The target is thioredoxin, a small protein of a family known for thiol-disulfide chemistry. The site runs from a helix bearing I40, A43, K44 and R45, through the loop G46 to E49, to a strand spanning E58 to A62, with R64 and a second helix bearing E70 and L74 close by. The binder is a nanobody, and both chains are numbered sequentially, without an antibody numbering scheme. All structures and outcomes here are computed, and none has been measured in an experiment.

Target sequence: MKVEILGTGCPKCKKTYENAEKAIKELGIEAELVKVYDSIEIAKRGVFETPALAIDGEIKIAGRVPSVEEIKELLGGKK

Starting nanobody: EVQLVESGGGLVQAGGSLRLSCAASGFTFDVYSDTWYRQAPGKEREWVAAIFYNGSTYYADSVKGRFTISRDNSKNTVYLQMNSLKPEDTAVYYCNVKLRDSNGYVYDYWGQGTQVTVSS

Modelled complex:
């Protein structure tokens, strides 16, 4: 499972990364957590507004900071 | 039910033009972005162009100056005008539509693909 935080390093992007890190730990799952900084690469993903969160290559949220609980629901898949 | 219908592909001689269409229907959320990708046989899928809800457009370097992406909001249809076509543009072209709800959740929809073949 791969979790990507799309953003240019702003405070909201850092918070999103922290929330994703917490969600992964709280679920006890193995996931690769990475940052995507490059604005062209972000645009190629169909994202204009950051922060954005992607799971296994699919954009799930764009333009706001998701809560830890929201990310846990997304990582749980079927919940 | 969201549906995407791609059209406009075909066979064209090098230097010619085609206009691809991606018509979207059956949704209640705002259209966030429309993106074209292409994939040639034996190659990885390549990003081509994107248009966002605010009208911003982006192009791959390989198509800049030759392709133009546009959207008709009244028809929920995105167009990719392809001019000065080259054999290297030969591929199946895929339309991707992203919808974003009021809470910021994103939903992806893909067309089935339309073949573009450019002969020399």
């Amino acid at each position: 499972m791969k979790v990507e935080i799309l953003g240019t390093g702003c405070p909201k992007c850092k918070k999103t990364y922290e929330n994703a890190e917490k969600a992964i730990k709280e679920l006890g799952i193995e996931a690769e957590l990475v940052k995507v900084y490059d604005s062209i690469e972000i645009a190629k993903r169909g994202v204009f507004e950051t922060p954005a969160l992607a799971i296994d290559g699919e954009i799930k949220i764009a333009g706001r900071v998701p809560s830890v609980e929201e990310i846990k629901e997304l990582l749980g898949g079927k919940k | 039910e969201v549906q995407l219908v791609e059209s406009g592909g075909g066979l064209v001689q090098a230097g010619g033009s085609l206009r691809l269409s991606c018509a979207a229907s059956g949704f209640t959320f705002d259209v966030y972005s429309d993106t074209w990708y292409r994939q040639a046989p034996g190659k990885e899928r390549e990003w081509v162009a994107a248009i966002f809800y605010n009208g911003s457009t982006y192009y791959a370097d390989s198509v800049k100056g030759r392709f133009t992406i546009s959207r008709d909001n009244s028809k929920n249809t995105v167009y990719l005008q392809m001019n000065s076509l080259k054999p290297e543009d030969t591929a199946v072209y895929y339309c991707n539509v992203k919808l974003r709800d009021s809470n910021g959740y994103v939903y992806d929809y893909w067309g089935q693909g339309t073949q573009v073949t450019v002969s020399s």

In the starting model, the nanobody's CDR1 and CDR2 cover the target's loop and the helix before it, while framework residues Y37 and W47 meet target K44. CDR3 lies along the target's strand, pairing backbone to backbone with K60 and A62. Each mutant is compared with the working design, the best sequence up to that point. Mutations always refer to nanobody residues.

With N103->Q and G104->D in CDR3, the nanobody is predicted to bind better. Position 103 makes the same backbone hydrogen bond to target R64 with either amide. D104 keeps the glycine's backbone pairing with target A62 and adds a side chain that rests against R64 and forms a salt bridge with it. That charge pair is a plausible source of the gain, although the mutations are not tested separately here. Both enter the working design.

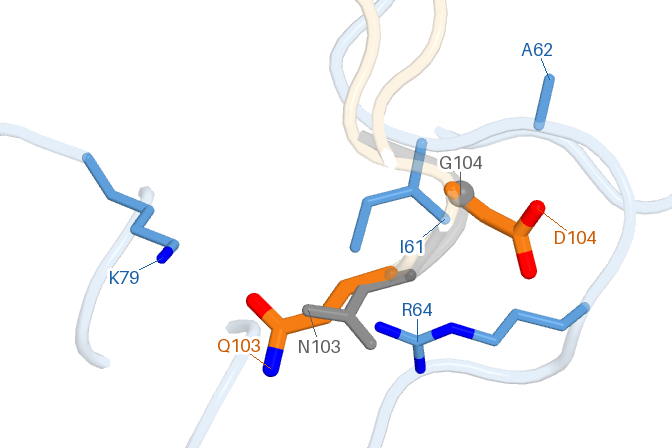
G104->D and N103->Q beside target A62 and R64, with old side chains in gray, new ones in orange and target residues in blue. Dashes in these pictures mark polar contacts in a single prediction; only those that persist from model to model count as bonds in the text.

Y53->S in CDR2 and V106->Y in CDR3 make the modelled interaction weaker. Y53 lies against target E49 and hydrogen-bonds to it, whereas the short serine finds no lasting contact. Y106 keeps the valine's hold on target I59, K60 and I61 and extends to V47 and A62. Elsewhere, nanobody Y32 and R100 lose hydrogen bonds to the target backbone, and nanobody D108 comes near the like-charged target E58. The larger ring may be displacing its neighbors, but the serine could also be responsible. Neither is kept.

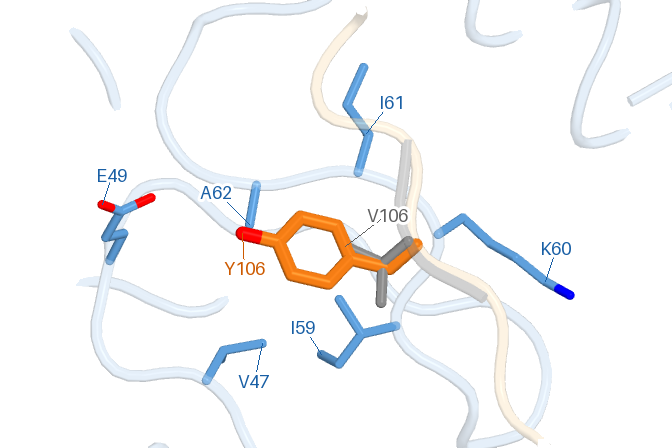
V106->Y among target V47, E49 and I59 to A62.

For F52->L in CDR2 together with V106->I, the predicted effect is positive. Leucine retains contact with target G46 and F48, giving up V47 and picking up A43. Isoleucine preserves the backbone pairing with target K60, and its extra carbon brings A62 within reach. Branched aliphatic side chains seem to fit these largely nonpolar patches, even though nanobody Y37 loses its bond to target K44 and Y53 lets go of E49. The credit cannot be divided, and both mutations are carried forward.

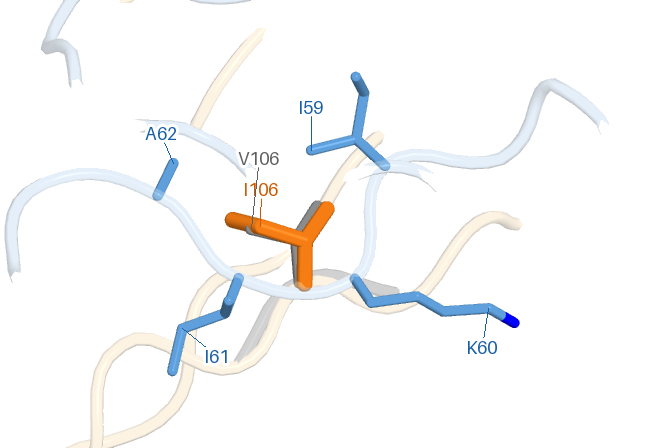
V106->I against target I59, K60, I61 and A62.

The CDR3 mutant D104->I, Y105->R is predicted to bind far more weakly. I104 still touches target R64, but the salt bridge and the backbone pairing with A62 are gone. Y105 lies across target I61, L74 and K79 and hydrogen-bonds to E70. Arginine trades this for salt bridges with E70 and E73, while placing its positive charge near R64. The new ion pairs apparently cannot repay the lost nonpolar contact and the changes at 104. The working design stays as it is.

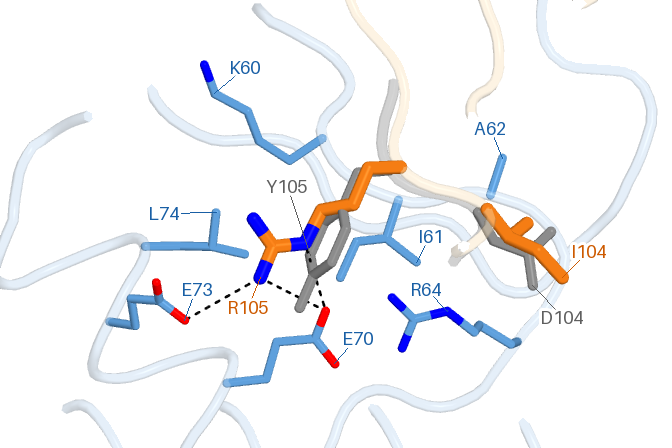
Y105->R and D104->I near target I61, A62, R64, E70, E73 and L74.

K98->E and D104->V, also in CDR3, have a strongly negative predicted effect. In the working design, K98 hydrogen-bonds to the backbone of target R45 and leans on I59. The mutant yields no reliable binding arrangement, so its contacts cannot be read. Chemically, glutamate cannot donate the lysine's hydrogen bond, and valine cannot form a salt bridge with target R64. Either could matter, and both are dropped.

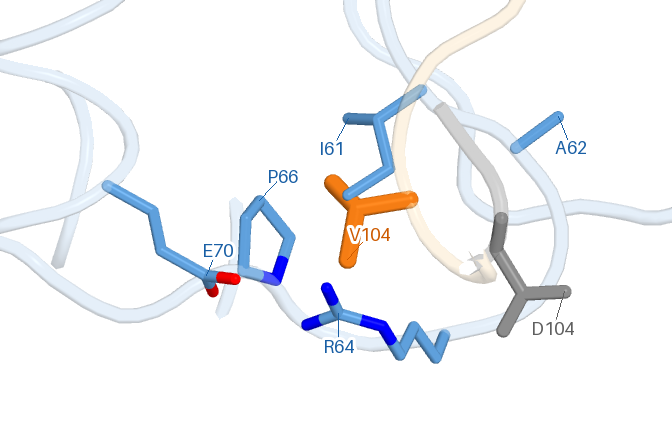
D104->V laid onto the working design's pose, near target I61, A62, R64, P66 and E70.

When Y32->K in CDR1 is combined with R100->Y in CDR3, the modelled interaction gets much weaker. Y32 covers target V47, F48 and A62 and hydrogen-bonds to the backbone of F48 and E49. Lysine replaces all of this with a salt bridge to E49, the partner that R100 previously held, and Y100 makes no persistent contact. The charge pair has in effect moved while the ring's fit against the loop is lost, which probably explains the decline. The mutant is set aside.

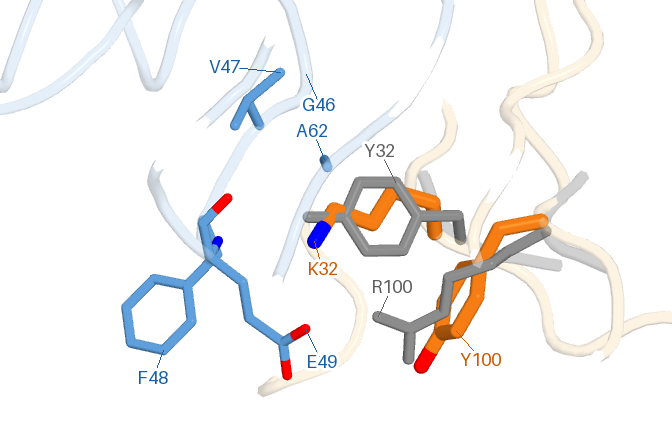
Y32->K and R100->Y around target G46 to E49 and A62.

Q103->D alone is predicted to bind worse. The backbone hydrogen bond to target R64 remains, but the aspartate forms no salt bridge with it. Farther away, nanobody L52 slips off target A43 and K98 gains contact with G46. These shifts do not clearly explain the loss, but placing an acid near an arginine evidently does not guarantee a pairing. Q103 stays.

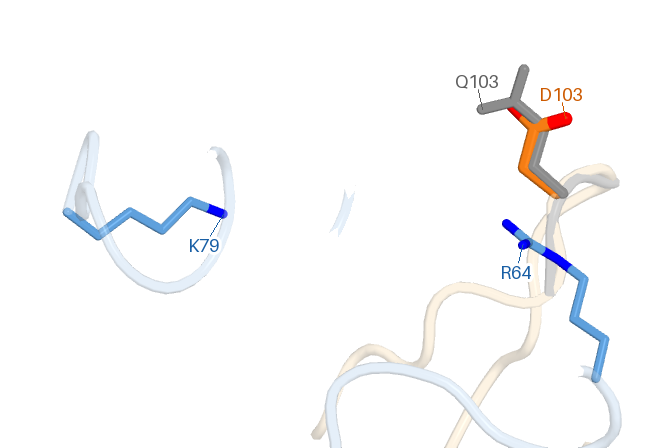
Q103->D near target R64 and K79.

With T35->W in CDR1, the predicted effect is strongly negative. The threonine only grazes target K44, and with tryptophan the complex has no dependable pose. The likely reason is that the broad, rigid indole needs more room than is available beside the end of the target's helix. It is not adopted.

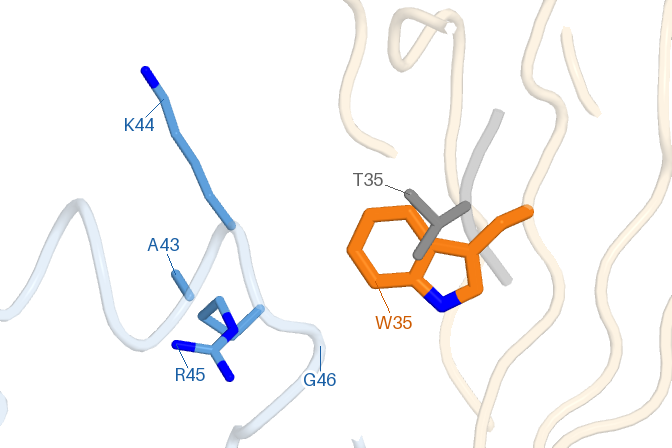
T35->W beside target A43, K44, R45 and G46.

The single mutant K98->Y is predicted to bind much worse. In place of the lysine's contacts with target R45 and I59, no trustworthy arrangement emerges. Both substitutions at 98 have now ended this way, and here no second mutation shares responsibility. The position may need a slender, flexible side chain, a positive charge, or both. K98 is retained.

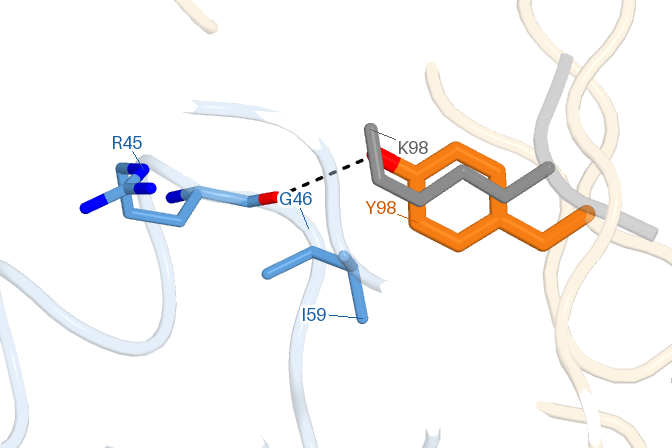
K98->Y near target R45, G46 and I59.

Y58->I in CDR2 and D104->P weaken the modelled interaction greatly. Y58 rests on target I40 and A43, whereas isoleucine touches F48 instead, and nanobody L52 and N54 lose contacts nearby. Proline stays against target R64 and makes a backbone hydrogen bond to it, but loses the salt bridge and the pairing with A62, perhaps because it lacks a backbone NH and restricts the chain. Both ends of the interface are disturbed, so the cost cannot be assigned to one. Neither mutation is kept.

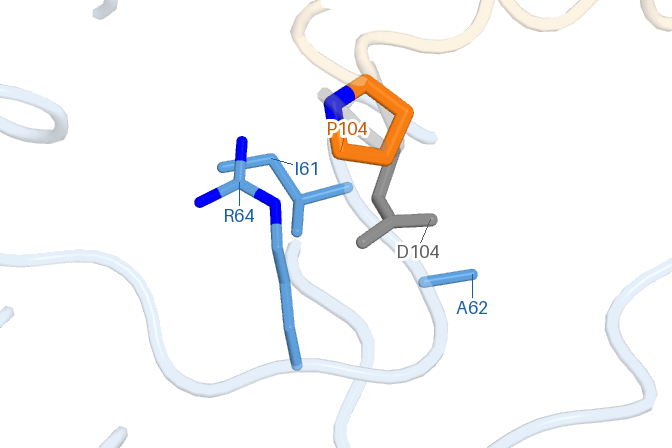
D104->P beside target I61, A62 and R64.

Q103->N and I106->V, which restore the starting residues at these positions, are predicted to bind more weakly. The backbone bonds to target R64 and K60 survive, but valine no longer reaches A62. Nanobody Y32 also loses its packing against target F48, and Y105 loses K79, although R100 regains a bond to the A62 backbone. This suggests that at least one of Q103 and I106 contributes to the earlier gains, and both remain.

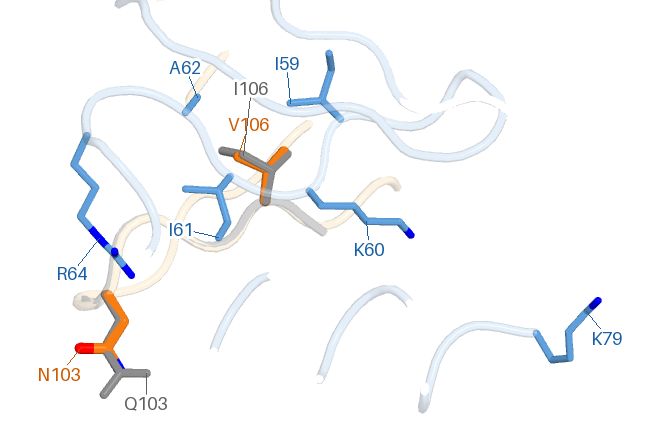
I106->V and Q103->N along target I59 to A62, R64 and K79.

For L52->M with Q103->Y, the predicted effect is negative and large. Methionine touches target G46, V47 and F48 but leaves A43, much as the original phenylalanine did, and nanobody Y37 and Y53 recover their contacts with target K44 and E49. Y103 keeps only the backbone bond to target R64, while its neighbor Y105 loses L74. The recovered contacts do not rescue the mutant, and the lost nonpolar ones may matter more. The working design is unchanged.

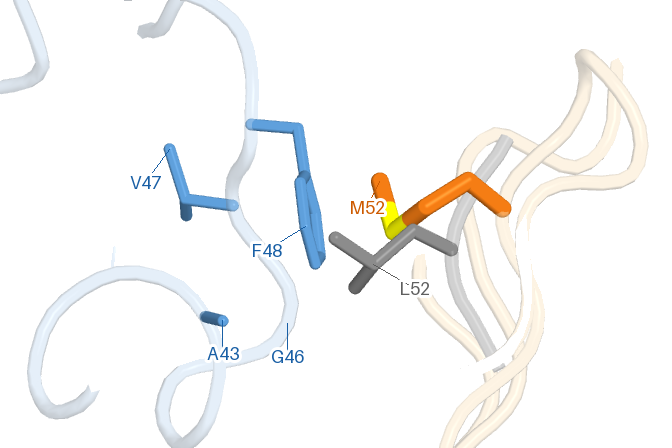
L52->M against target A43, G46, V47 and F48.

With T35->I, the nanobody is predicted to bind more tightly. Where threonine hardly meets the target, isoleucine settles against R45 and G46. It is branched like threonine, but nonpolar and a little larger, so it probably fills a space too small for tryptophan. Nanobody K98 loses its contacts with target R45 and I59, so these are dispensable in this setting and may not be why substitutions at 98 fare badly. I35 joins the working design.

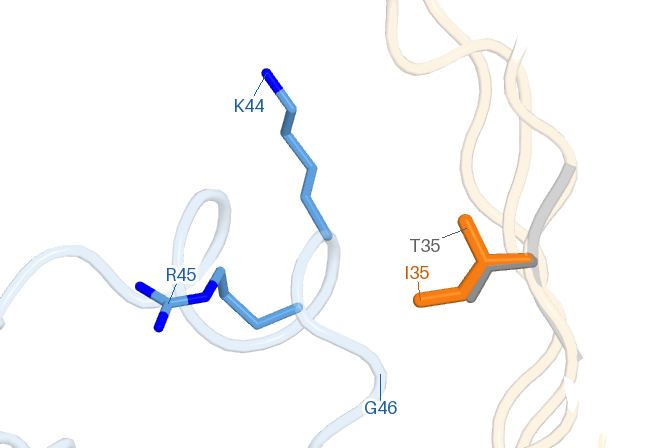
T35->I beside target K44, R45 and G46.

L52->N makes the modelled interaction far weaker. Asparagine keeps contact with target F48 but loses A43 and G46. Nanobody Y32 comes off target A62, W47 loses its bond to the K44 backbone, and Y53 shifts from F48 to E49. Since the two side chains are similar in size, the result suggests that a polar amide is poorly suited to this nonpolar patch. L52 stays.

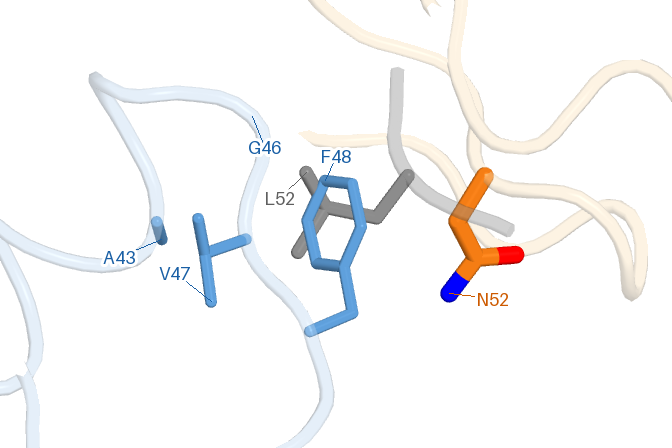
L52->N against target A43, G46, V47 and F48.

The mutant Y32->F, Y58->N is predicted to bind worse. Phenylalanine still covers target V47 and A62, but without the hydroxyl it loses the hydrogen bonds to the F48 and E49 backbone, along with packing against F48. N58 merely brushes target A43 and no longer reaches I40. Each mutation removes plausibly useful contacts, and their shares are unknown. Both tyrosines remain.

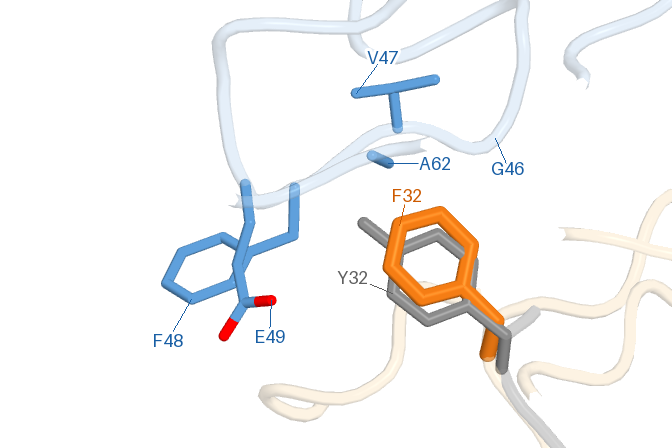
Y32->F near target G46 to E49 and A62.

Q103->Y on its own has a negative predicted effect. The backbone bond to target R64 is unchanged and the ring adds no contact, while nanobody Y105 again loses target L74. The bulky side chain may be nudging its neighbor away from the helix. The drop is smaller than when L52->M accompanies it, hinting that methionine carries its own cost, though the working designs differ. Q103 is kept.

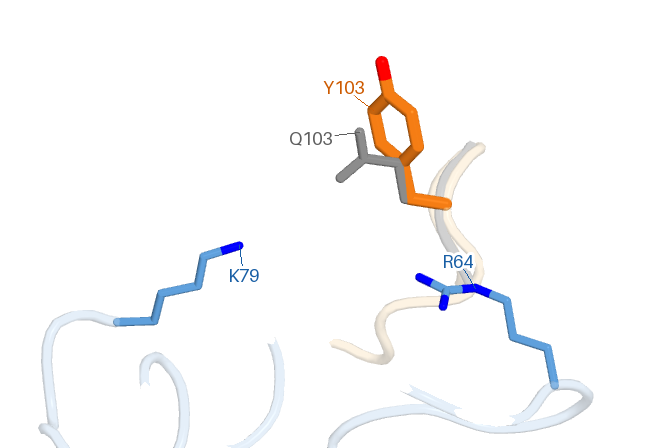
Q103->Y near target R64 and K79.

The best design carries T35->I, F52->L, N103->Q, G104->D and V106->I. It is predicted to bind far better than the starting nanobody, and its interface is modelled with confidence.

Final nanobody: EVQLVESGGGLVQAGGSLRLSCAASGFTFDVYSDIWYRQAPGKEREWVAAILYNGSTYYADSVKGRFTISRDNSKNTVYLQMNSLKPEDTAVYYCNVKLRDSQDYIYDYWGQGTQVTVSS

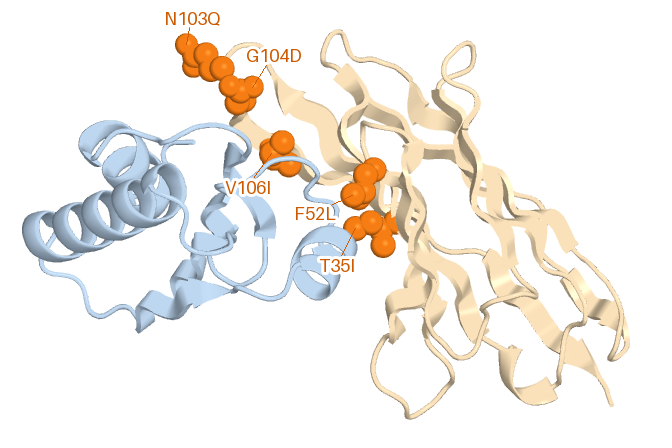
The final complex, with the target in pale blue, the nanobody in pale orange and the side chains that differ from the start as orange spheres.

Against this target, the predictions favor close nonpolar contact around the loop from G46 to F48, combined with backbone pairing along the strand at K60 and A62. On the nanobody, that means medium-sized aliphatic residues: isoleucine at 35 against target R45 and G46, leucine at 52 against A43, G46 and F48, and isoleucine at 106 along the strand. Tyrosines are favored at 32, where ring and hydroxyl both engage the loop, at 58 over target I40 and A43, and at 105 across I61 and L74 with a bond to E70. The favored charges are D104 opposite target R64 and R100 opposite E49. Several of these preferences rest on paired mutations and are correspondingly less certain.

The predictions also favor glutamine at 103 and lysine at 98, for reasons their own contacts do not settle. They disfavor bulky aromatics at 35, 98 and 103, an acid at 103 and a polar amide at 52. Mutants that give up the aspartate at 104, or exchange a well-seated tyrosine for a new salt bridge, are all predicted to bind much more weakly.